# Antibody edits at the surface of a DUF4440 domain-containing protein

The surface that this antibody Fv covers on its target, a DUF4440 domain-containing protein, comprises a short helix, the loop that follows it and a neighbouring turn between strands. Arginine and lysine side chains lie there alongside prolines, valines and exposed backbone. All structures and binding outcomes described here are computed predictions, not measurements.

Target sequence: MTTPQDAIAARRKLTNKLIAAKDAARLRPFFDPRITLIAGDGSLLLGAEDVLAAFAGQFADKGFVAYVRTTEDITLDAEGARAAERGRWVGTWKDAAEQSGTYLATWKKVTGQWVIENELFVTLA

Starting design: VH: QVQLVQSGAEVKKPGSSVKVSCKASGGTSTDYIEHWVRQAPGQGLEWIGRIDTSDGKINYNQKFKGRATITADKSTSTAYMELSSLRSEDTAVYYCARFDVVGDEDEYYWGQGTLVTVSS VL: QIQLTQSPSSLSASVGDRVTITCSASSSNIYIYWYQQKPGKAPKAWIYYNSLLGSGVPSRFSGSGSGTDYTLTISSLQPEDFATYYCQQAYEFPLTFGGGTKVEIK

In silico complex, binder last:
């Protein structure tokens, strides 16, 4: 039996796989269509289309290798309908130093599937 | 692959109840989301409700409030939809469809459909 | 509840034609799923999340849209595409379907 925490962590790992494969279109099912995202440089992205376009733009950079997001903690609300995730991220480019930092995310269960509602990334190194 | 097999066609009188079963084979997962959808002759698709067996939550279309009862028996991988107080407009093909909540892709598996005819 | 309005309700087209089916939603910025249904058969999931093709779906099919307006397009209609197509939303309960579009080939 899969706990909600396990299901969310698994979907986070799937997003890492899709980012490494540079497949922006297949990331869509992981985002609420009304997602809000603050990128590591402070840029605000509103809606799944803007988030996907930003990923597609990043993937067009030939030097970009991957983002890897690693979940450290997941806490559910009392009803099991929403969750808070905390973690760390690493960004990798060819012939450049890594970037890294932390992220916070909220997830919600939309008619049976966990999707990312909000994300906040902070670059620390 | 999961295969969903539904119970056979039924002919019912107005005011009675019907209980349609949907049994999965080929899969062993105990957690699933199962939907019930109906289609009247020559008409479109209408969602009745669903059950999430991971937490037992059930959601019904308000149109069927008080008349539809969805249940599941995880030990036999079988779900049920019961519709009470039948009327002629409930004549339809009733489908079950299963959503795999633990897979890495969203897929629906549909049963073959169960014709329920309500006539006096 | 989110209402979906499909148009047209039916159409006839020739093999090779470009066909477009529309689905208008009463709520903005959602995901639309498309189903193909042939007579006597259960619906099949055809397009997911506005634009992702289901397994085995021919590349002549595409989905697009944003805001309230979503489309399914067949770039070059084939005889096996004769079917009824339904849009559906699963963003909120109750799940709802469009009224369907019957595609006939002549």
């Amino acid at each position: 039996m899969t706990t909600p925490q396990d299901a969310i962590a698994a979907r986070r790992k799937l997003t890492n796989k899709l980012i490494a494969a540079k497949d922006a279109a297949r990331l869509r099912p992981f985002f609420d269509p009304r997602i809000t995202l603050i990128a590591g440089d402070g840029s605000l992205l509103l809606g799944a289309e803007d988030v996907l376009a930003a990923f597609a733009g990043q993937f067009a950079d030939k030097g970009f290798v991957a983002y890897v997001r690693t979940t450290e903690d997941i806490t559910l609300d009392a009803e099991g309908a929403r969750a808070a995730e905390r973690g760390r991220w690493v960004g990798t480019w060819k012939d450049a130093a890594e970037q890294s930092g932390t992220y916070l995310a909220t997830w919600k269960k939309v008619t049976g599937q966990w999707v990312i509602e909000n994300e906040l990334f902070v670059t620390l190194a | 692959q999961v295969q969903l097999v539904q119970s056979g066609a039924e002919v019912k009188k107005p005011g009675s109840s019907v209980k349609v079963s949907c049994k999965a084979s080929g899969g062993t997962s105990t957690d699933y989301i199962e939907h019930w959808v109906r289609q009247a002759p020559g008409q479109g698709l209408e969602w009745i409700g669903r059950i999430d067996t991971s937490d037992g939550k059930i959601n019904y279309n308000q149109k069927f409030k008080g008349r539809a009862t969805i249940t599941a028996d995880k030990s036999t991988s079988t779900a049920y939809m019961e519709l009470s107080s039948l009327r002629s407009e409930d004549t339809a093909v009733y489908y079950c469809a299963r959503f795999d909540v633990v897979g890495d892709e969203d897929e629906y598996y549909w049963g073959q459909g169960t014709l329920v005819t309500v006539s006096s | 509840q989110i209402q979906l309005t499909q148009s047209p309700s039916s159409l006839s087209a020739s093999v090779g034609d470009r066909v477009t089916i529309t689905c208008s939603a009463s709520s903005s910025n959602i995901y639309i799923y498309w189903y193909q249904q042939k007579p006597g058969k259960a619906p099949k999931a055809w397009i997911y999340y506005n634009s992702l093709l289901g397994s085995g779906v021919p590349s002549r099919f595409s989905g697009s849209g944003s805001g309230t307006d979503y489309t399914l397009t067949i770039s070059s209609l084939q005889p096996e595409d004769f079917a009824t197509y339904y849009c559906q939303q699963a963003y909120e309960f109750p799940l709802t379907f469009g009224g369907g579009t019957k595609v006939e080939i002549k």

Binder residues carry the prefix H: (heavy chain) or L: (light chain), and target residues have none. Numbering is sequential along each chain rather than following an antibody scheme.

In the starting design, the light chain covers the helix and loop from A25 to R34 and reaches the turn at T111. The heavy chain meets the same turn, with H:I33 against G112 and H:D52 in a salt bridge with K109.

## CDR-H3 and CDR-L2 at G112 and R28

Step 1 combines H:V101R in CDR-H3 with L:N50D in CDR-L2. The valine only grazes Q113, and the asparagine has similarly faint contact with R28. The variant is predicted to bind more tightly than the start and becomes the running best. H:R101 hydrogen-bonds to the backbone of G112, and L:D50 forms a salt bridge with R28. These gains appear to outweigh the like charges nearby, K109 for the arginine and E49 for the aspartate, although this step cannot apportion the credit.

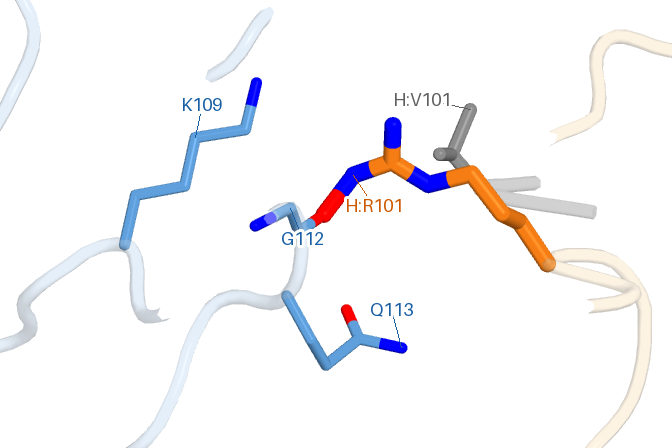
H:V101R beside K109, G112 and Q113, with the old side chain in gray, the new one in orange and target residues in blue. Only one of the repeated predictions is pictured each time, with dashes for its possible hydrogen bonds; a bond that most other predictions lack is treated as absent in the text.

Step 2 makes L:I30A and L:Y49I. L:I30 lies at the fringe of P33 and R34, while L:Y49 rests against R28 and P29. Predicted binding is far weaker than for the running best, and both edits are dropped. The complex has no reliable arrangement from which to read new contacts. Isoleucine may be a poor substitute for a flat ring against arginine and proline, or alanine may leave CDR-L1 less well supported.

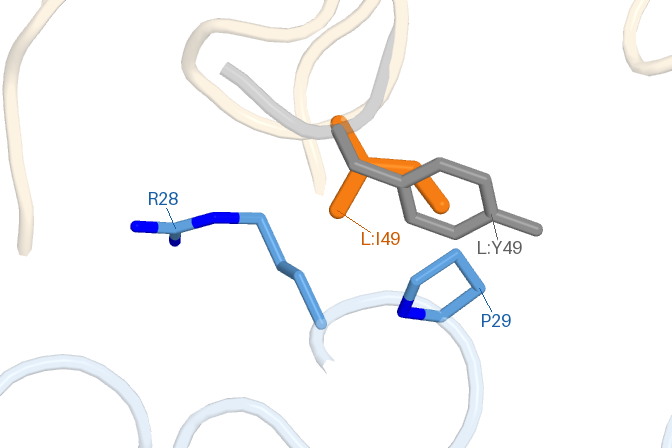
L:Y49I with R28 and P29, the variant overlaid on the earlier design's pose.

## The T111 turn and the R34 loop

Step 3 pairs H:R101G with L:L95F. The arginine bonds to the G112 backbone, and the CDR-L3 leucine sits against T111. This design is predicted to bind far more weakly, so the running best stands. Its position on the target is uncertain. Glycine removes the hydrogen-bonding side chain and may loosen the loop, while phenylalanine may crowd the turn.

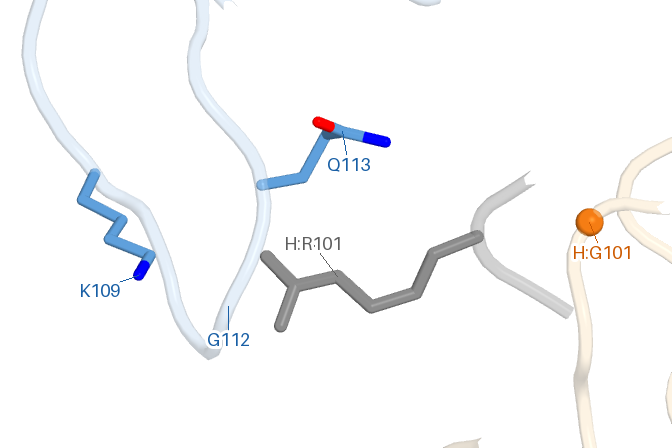
H:R101G near K109, G112 and Q113, superimposed on the earlier design's pose.

Step 4 introduces L:N29W and L:F93T. L:N29 lies against R34 and bonds to it through its own backbone, and L:F93 covers T111. The pair is predicted to bind more weakly and is not kept. L:W29 retains the backbone bond, which needs no particular side chain, but loses the packing. L:T93 makes no stable contact, although H:R50 now meets T111. Lost packing at either edited position could explain the decline.

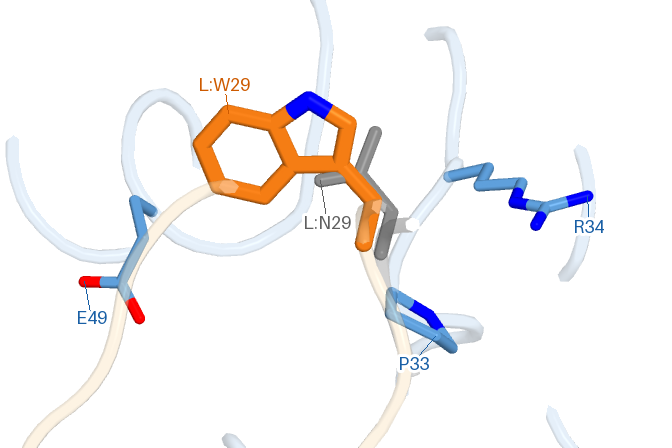
L:N29W with P33, R34 and E49.

In step 5, H:G103P replaces a glycine that just brushes L14. It comes with L:Y91T, at a tyrosine that hydrogen-bonds to D32 and K108 and lies across P33, R34 and V110. Binding is predicted to be far weaker, and the edits are discarded. No dependable pose emerges. Threonine is probably too short to span the loop and the turn as tyrosine does, but proline could also distort CDR-H3.

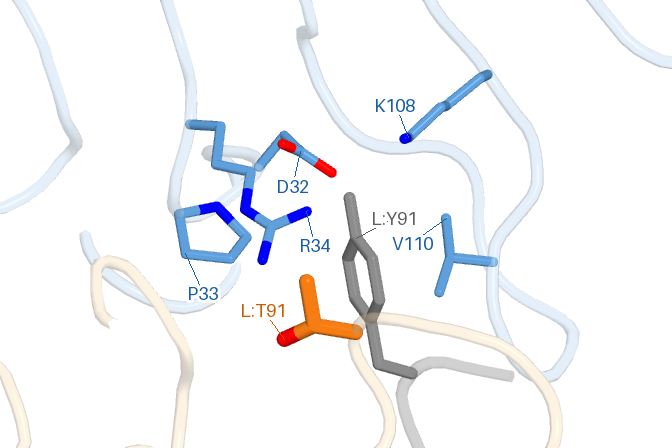
L:Y91T among D32, P33, R34, K108 and V110.

## CDR-H3 near K109 and the light-chain margins

Step 6 makes H:R101E alone, reversing the charge of the residue that bonds to the G112 backbone close to K109. The variant is predicted to bind far more weakly, and arginine stays. The glutamate only skims G112 and Q113 and forms no salt bridge with K109, despite its complementary charge. Arginine's reach and its ability to donate a hydrogen bond to a backbone carbonyl therefore seem to matter more than the nearby positive charge.

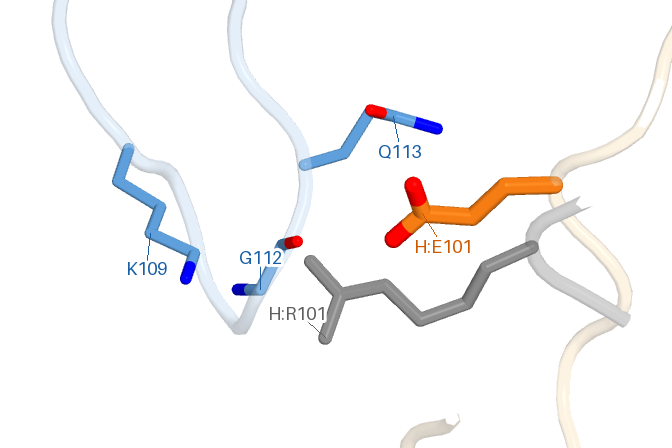
H:R101E next to K109, G112 and Q113.

Step 7 combines L:S51T and L:E92A, at residues in marginal contact with R28 and T111, respectively. The prediction is for far weaker binding, and neither edit carries forward. The binder cannot be placed with confidence, and the faint original contacts do not explain so large a loss.

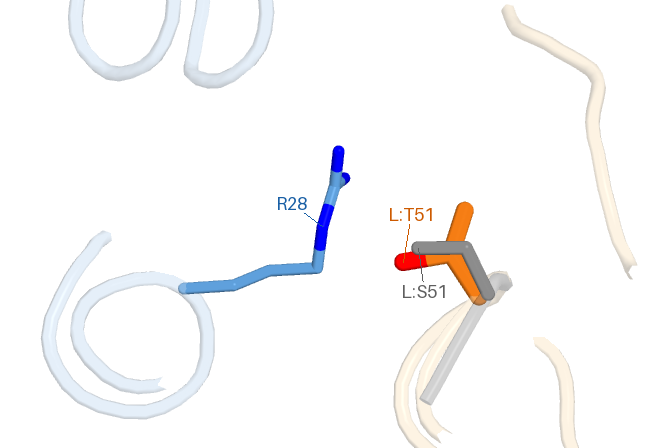
L:S51T beside R28, with the variant laid over the earlier design's pose.

Step 8 makes H:R101E together with H:V102T. The arginine bonds to G112, whereas the valine has no stable target partner. Relative to the running best, this design is predicted to bind far more weakly and is set aside. Its binding geometry is unresolved. Since H:R101E alone causes a large predicted loss, the threonine need not be at fault, but it provides no rescue.

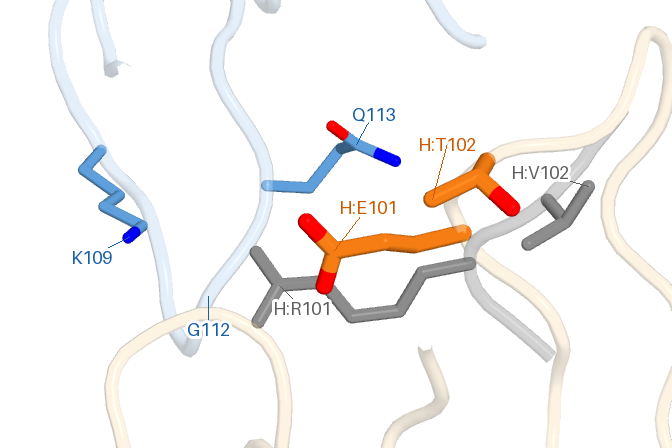
H:R101E and H:V102T with K109, G112 and Q113.

## The P33–V110 patch and the flanks of the turn

Step 9 is the single edit L:Y31W in CDR-L1. The tyrosine hydrogen-bonds to the backbone of R28 and F31 and leans on R28 and P33. The tryptophan variant is predicted to bind more tightly and becomes the running best. L:W31 gives up those hydrogen bonds and settles against P33, V110 and V115. Covering this nonpolar patch with an aromatic ring is apparently worth more than the tyrosine's polar contacts.

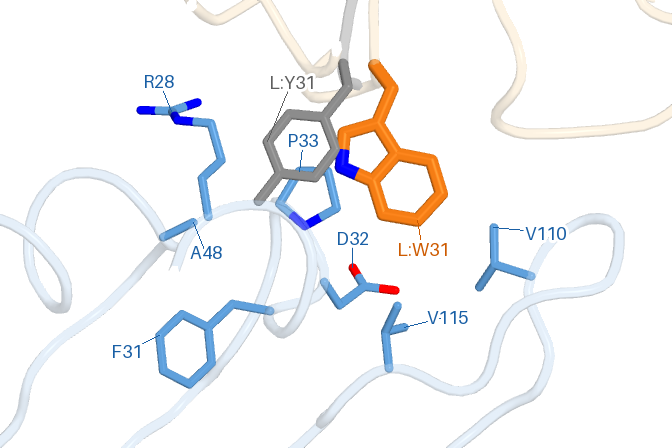
L:Y31W amid R28, F31, P33, V110 and V115.

Step 10 makes H:D31H and H:D52Y. H:D31 hydrogen-bonds to T2, including its backbone, and H:D52 pairs with K109. Weaker binding is predicted, so both aspartates remain. The histidine preserves the bonds to T2, while the tyrosine merely lies against K109; elsewhere, L:L52 gains contact with R26. The lost salt bridge is the likeliest cause, though the edits are not tested separately.

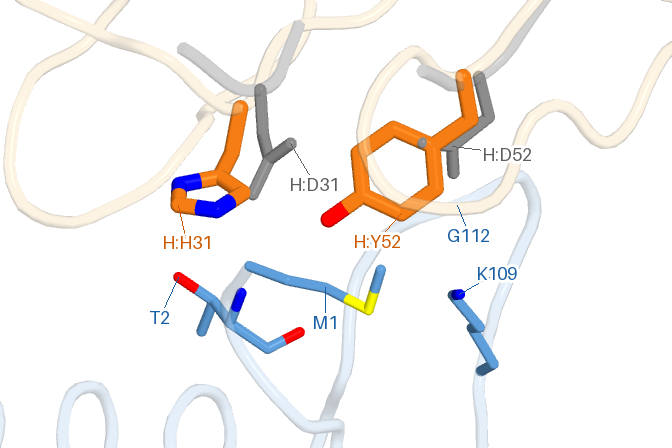
H:D31H and H:D52Y with M1, T2, K109 and G112.

Step 11 applies L:E92Q to a CDR-L3 glutamate that scarcely reaches T111. The result is predicted to bind far more weakly and is not retained. No trustworthy pose is obtained, and direct contacts offer no explanation. Because glutamine has nearly the same shape, the negative charge may matter, perhaps for loop conformation or for attraction to this basic surface. That reading also fits step 7, which includes L:E92A.

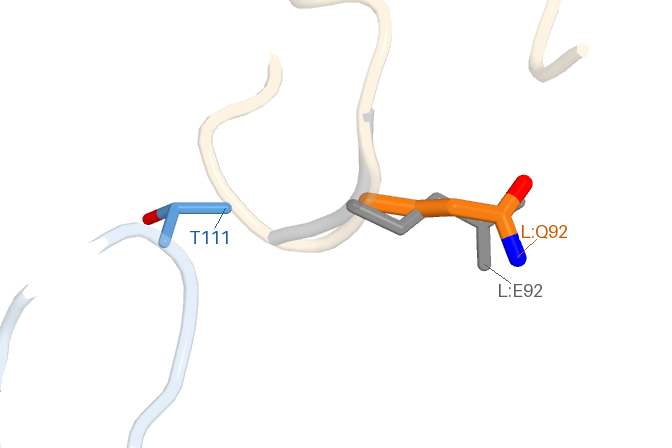
L:E92Q near T111, the variant placed on the earlier design's pose.

Step 12 makes L:W31F, reducing the size of the ring that covers P33, V110 and V115. Predicted binding is about the same, and the running best keeps tryptophan. Phenylalanine holds P33 and V110 without V115, which suggests that the V115 contact is dispensable. Tyrosine may fare less well than these rings because its hydroxyl favors a different placement, toward the target backbone.

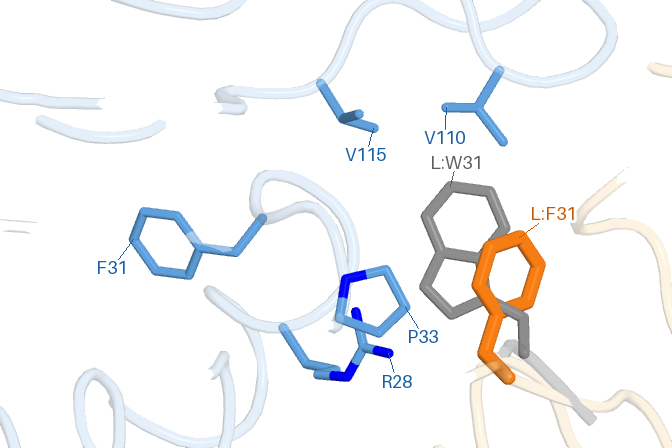
L:W31F with R28, F31, P33, V110 and V115.

## The K17 helix and CDR-L1

Step 13 joins H:V102T and H:D104E in CDR-H3. The valine has no persistent contact with the target, and the aspartate forms a salt bridge with K17. The design is predicted to bind more tightly, and both edits enter the running best. H:T102 still lacks a steady partner and H:E104 keeps the same bridge, so the contacts do not account for the gain. The longer glutamate might reach K17 more comfortably, or threonine might better suit a solvent-facing position.

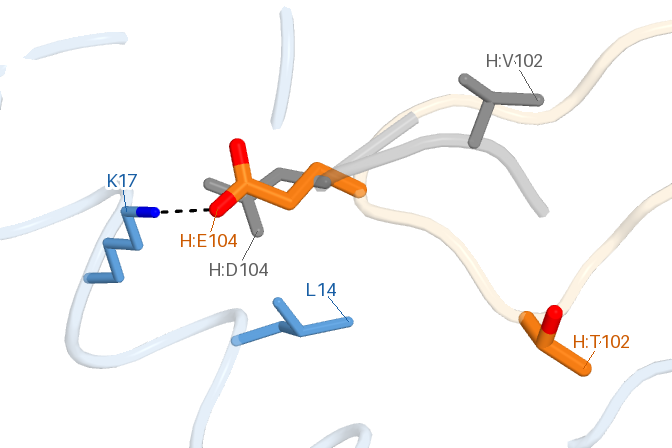
H:D104E and H:V102T with L14 and K17.

Step 14 makes L:W31M, exchanging the ring on P33, V110 and V115 for a flexible nonpolar chain. This variant is predicted to bind far more weakly, and tryptophan is retained. Methionine still meets P33 and V110, but L:Y49 loses its packing against R28. Phenylalanine touches the same residues as methionine without a penalty, so a flat, rigid ring probably matters here, perhaps also in supporting the neighbouring contacts.

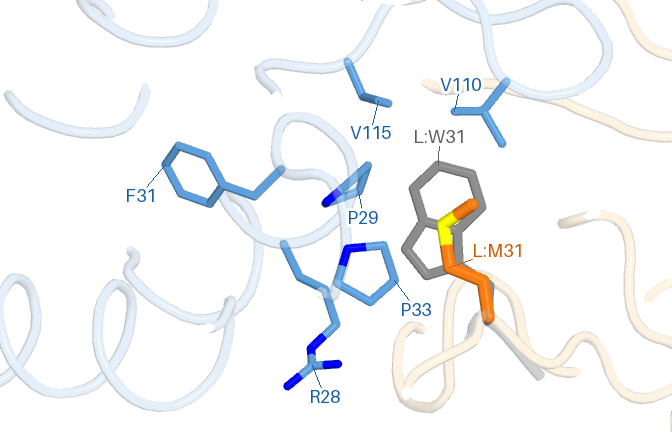
L:W31M among R28, P29, F31, P33, V110 and V115.

## The whole interface

The best design overall comes from step 13 and carries H:V101R, H:V102T, H:D104E, L:Y31W and L:N50D. It is predicted to bind far more tightly than the start, with a confidently modelled interface.

Final design: VH: QVQLVQSGAEVKKPGSSVKVSCKASGGTSTDYIEHWVRQAPGQGLEWIGRIDTSDGKINYNQKFKGRATITADKSTSTAYMELSSLRSEDTAVYYCARFDRTGEEDEYYWGQGTLVTVSS VL: QIQLTQSPSSLSASVGDRVTITCSASSSNIWIYWYQQKPGKAPKAWIYYDSLLGSGVPSRFSGSGSGTDYTLTISSLQPEDFATYYCQQAYEFPLTFGGGTKVEIK

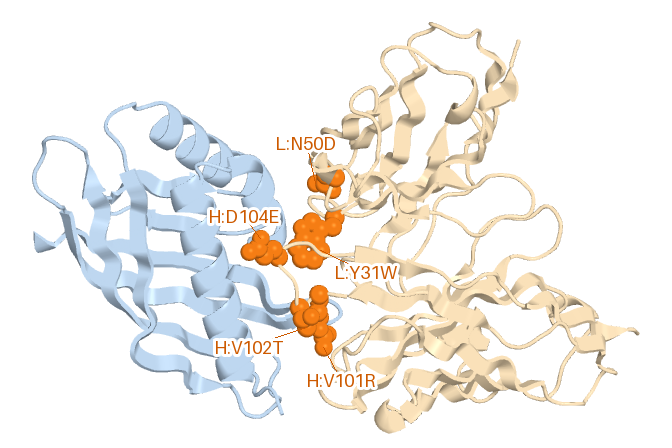
The final complex, with the target in pale blue, the binder in pale orange and side chains that differ from the start as orange spheres.

The predictions favor an aromatic light-chain core: tryptophan or phenylalanine at L:31 against P33 and V110, L:Y91 across D32 to R34, and L:Y49 on R28 and P29, with L:F93 and L:L95 covering T111. Of these positions, only L:31 is tested alone; support for the others comes from their contacts and from paired edits.

Around that core, they favor acidic side chains opposite the target's basic ones: L:D50 at R28, H:D52 and H:D55 at K109, H:E104 at K17 and H:E105 at R26. The exception is H:101, where an arginine that bonds to the G112 backbone is preferred even beside K109.

The changes most clearly disfavored in the predictions are glutamate at H:101, methionine in place of the ring at L:31, and removal of the charge from L:E92, despite that residue's minimal contact with the target.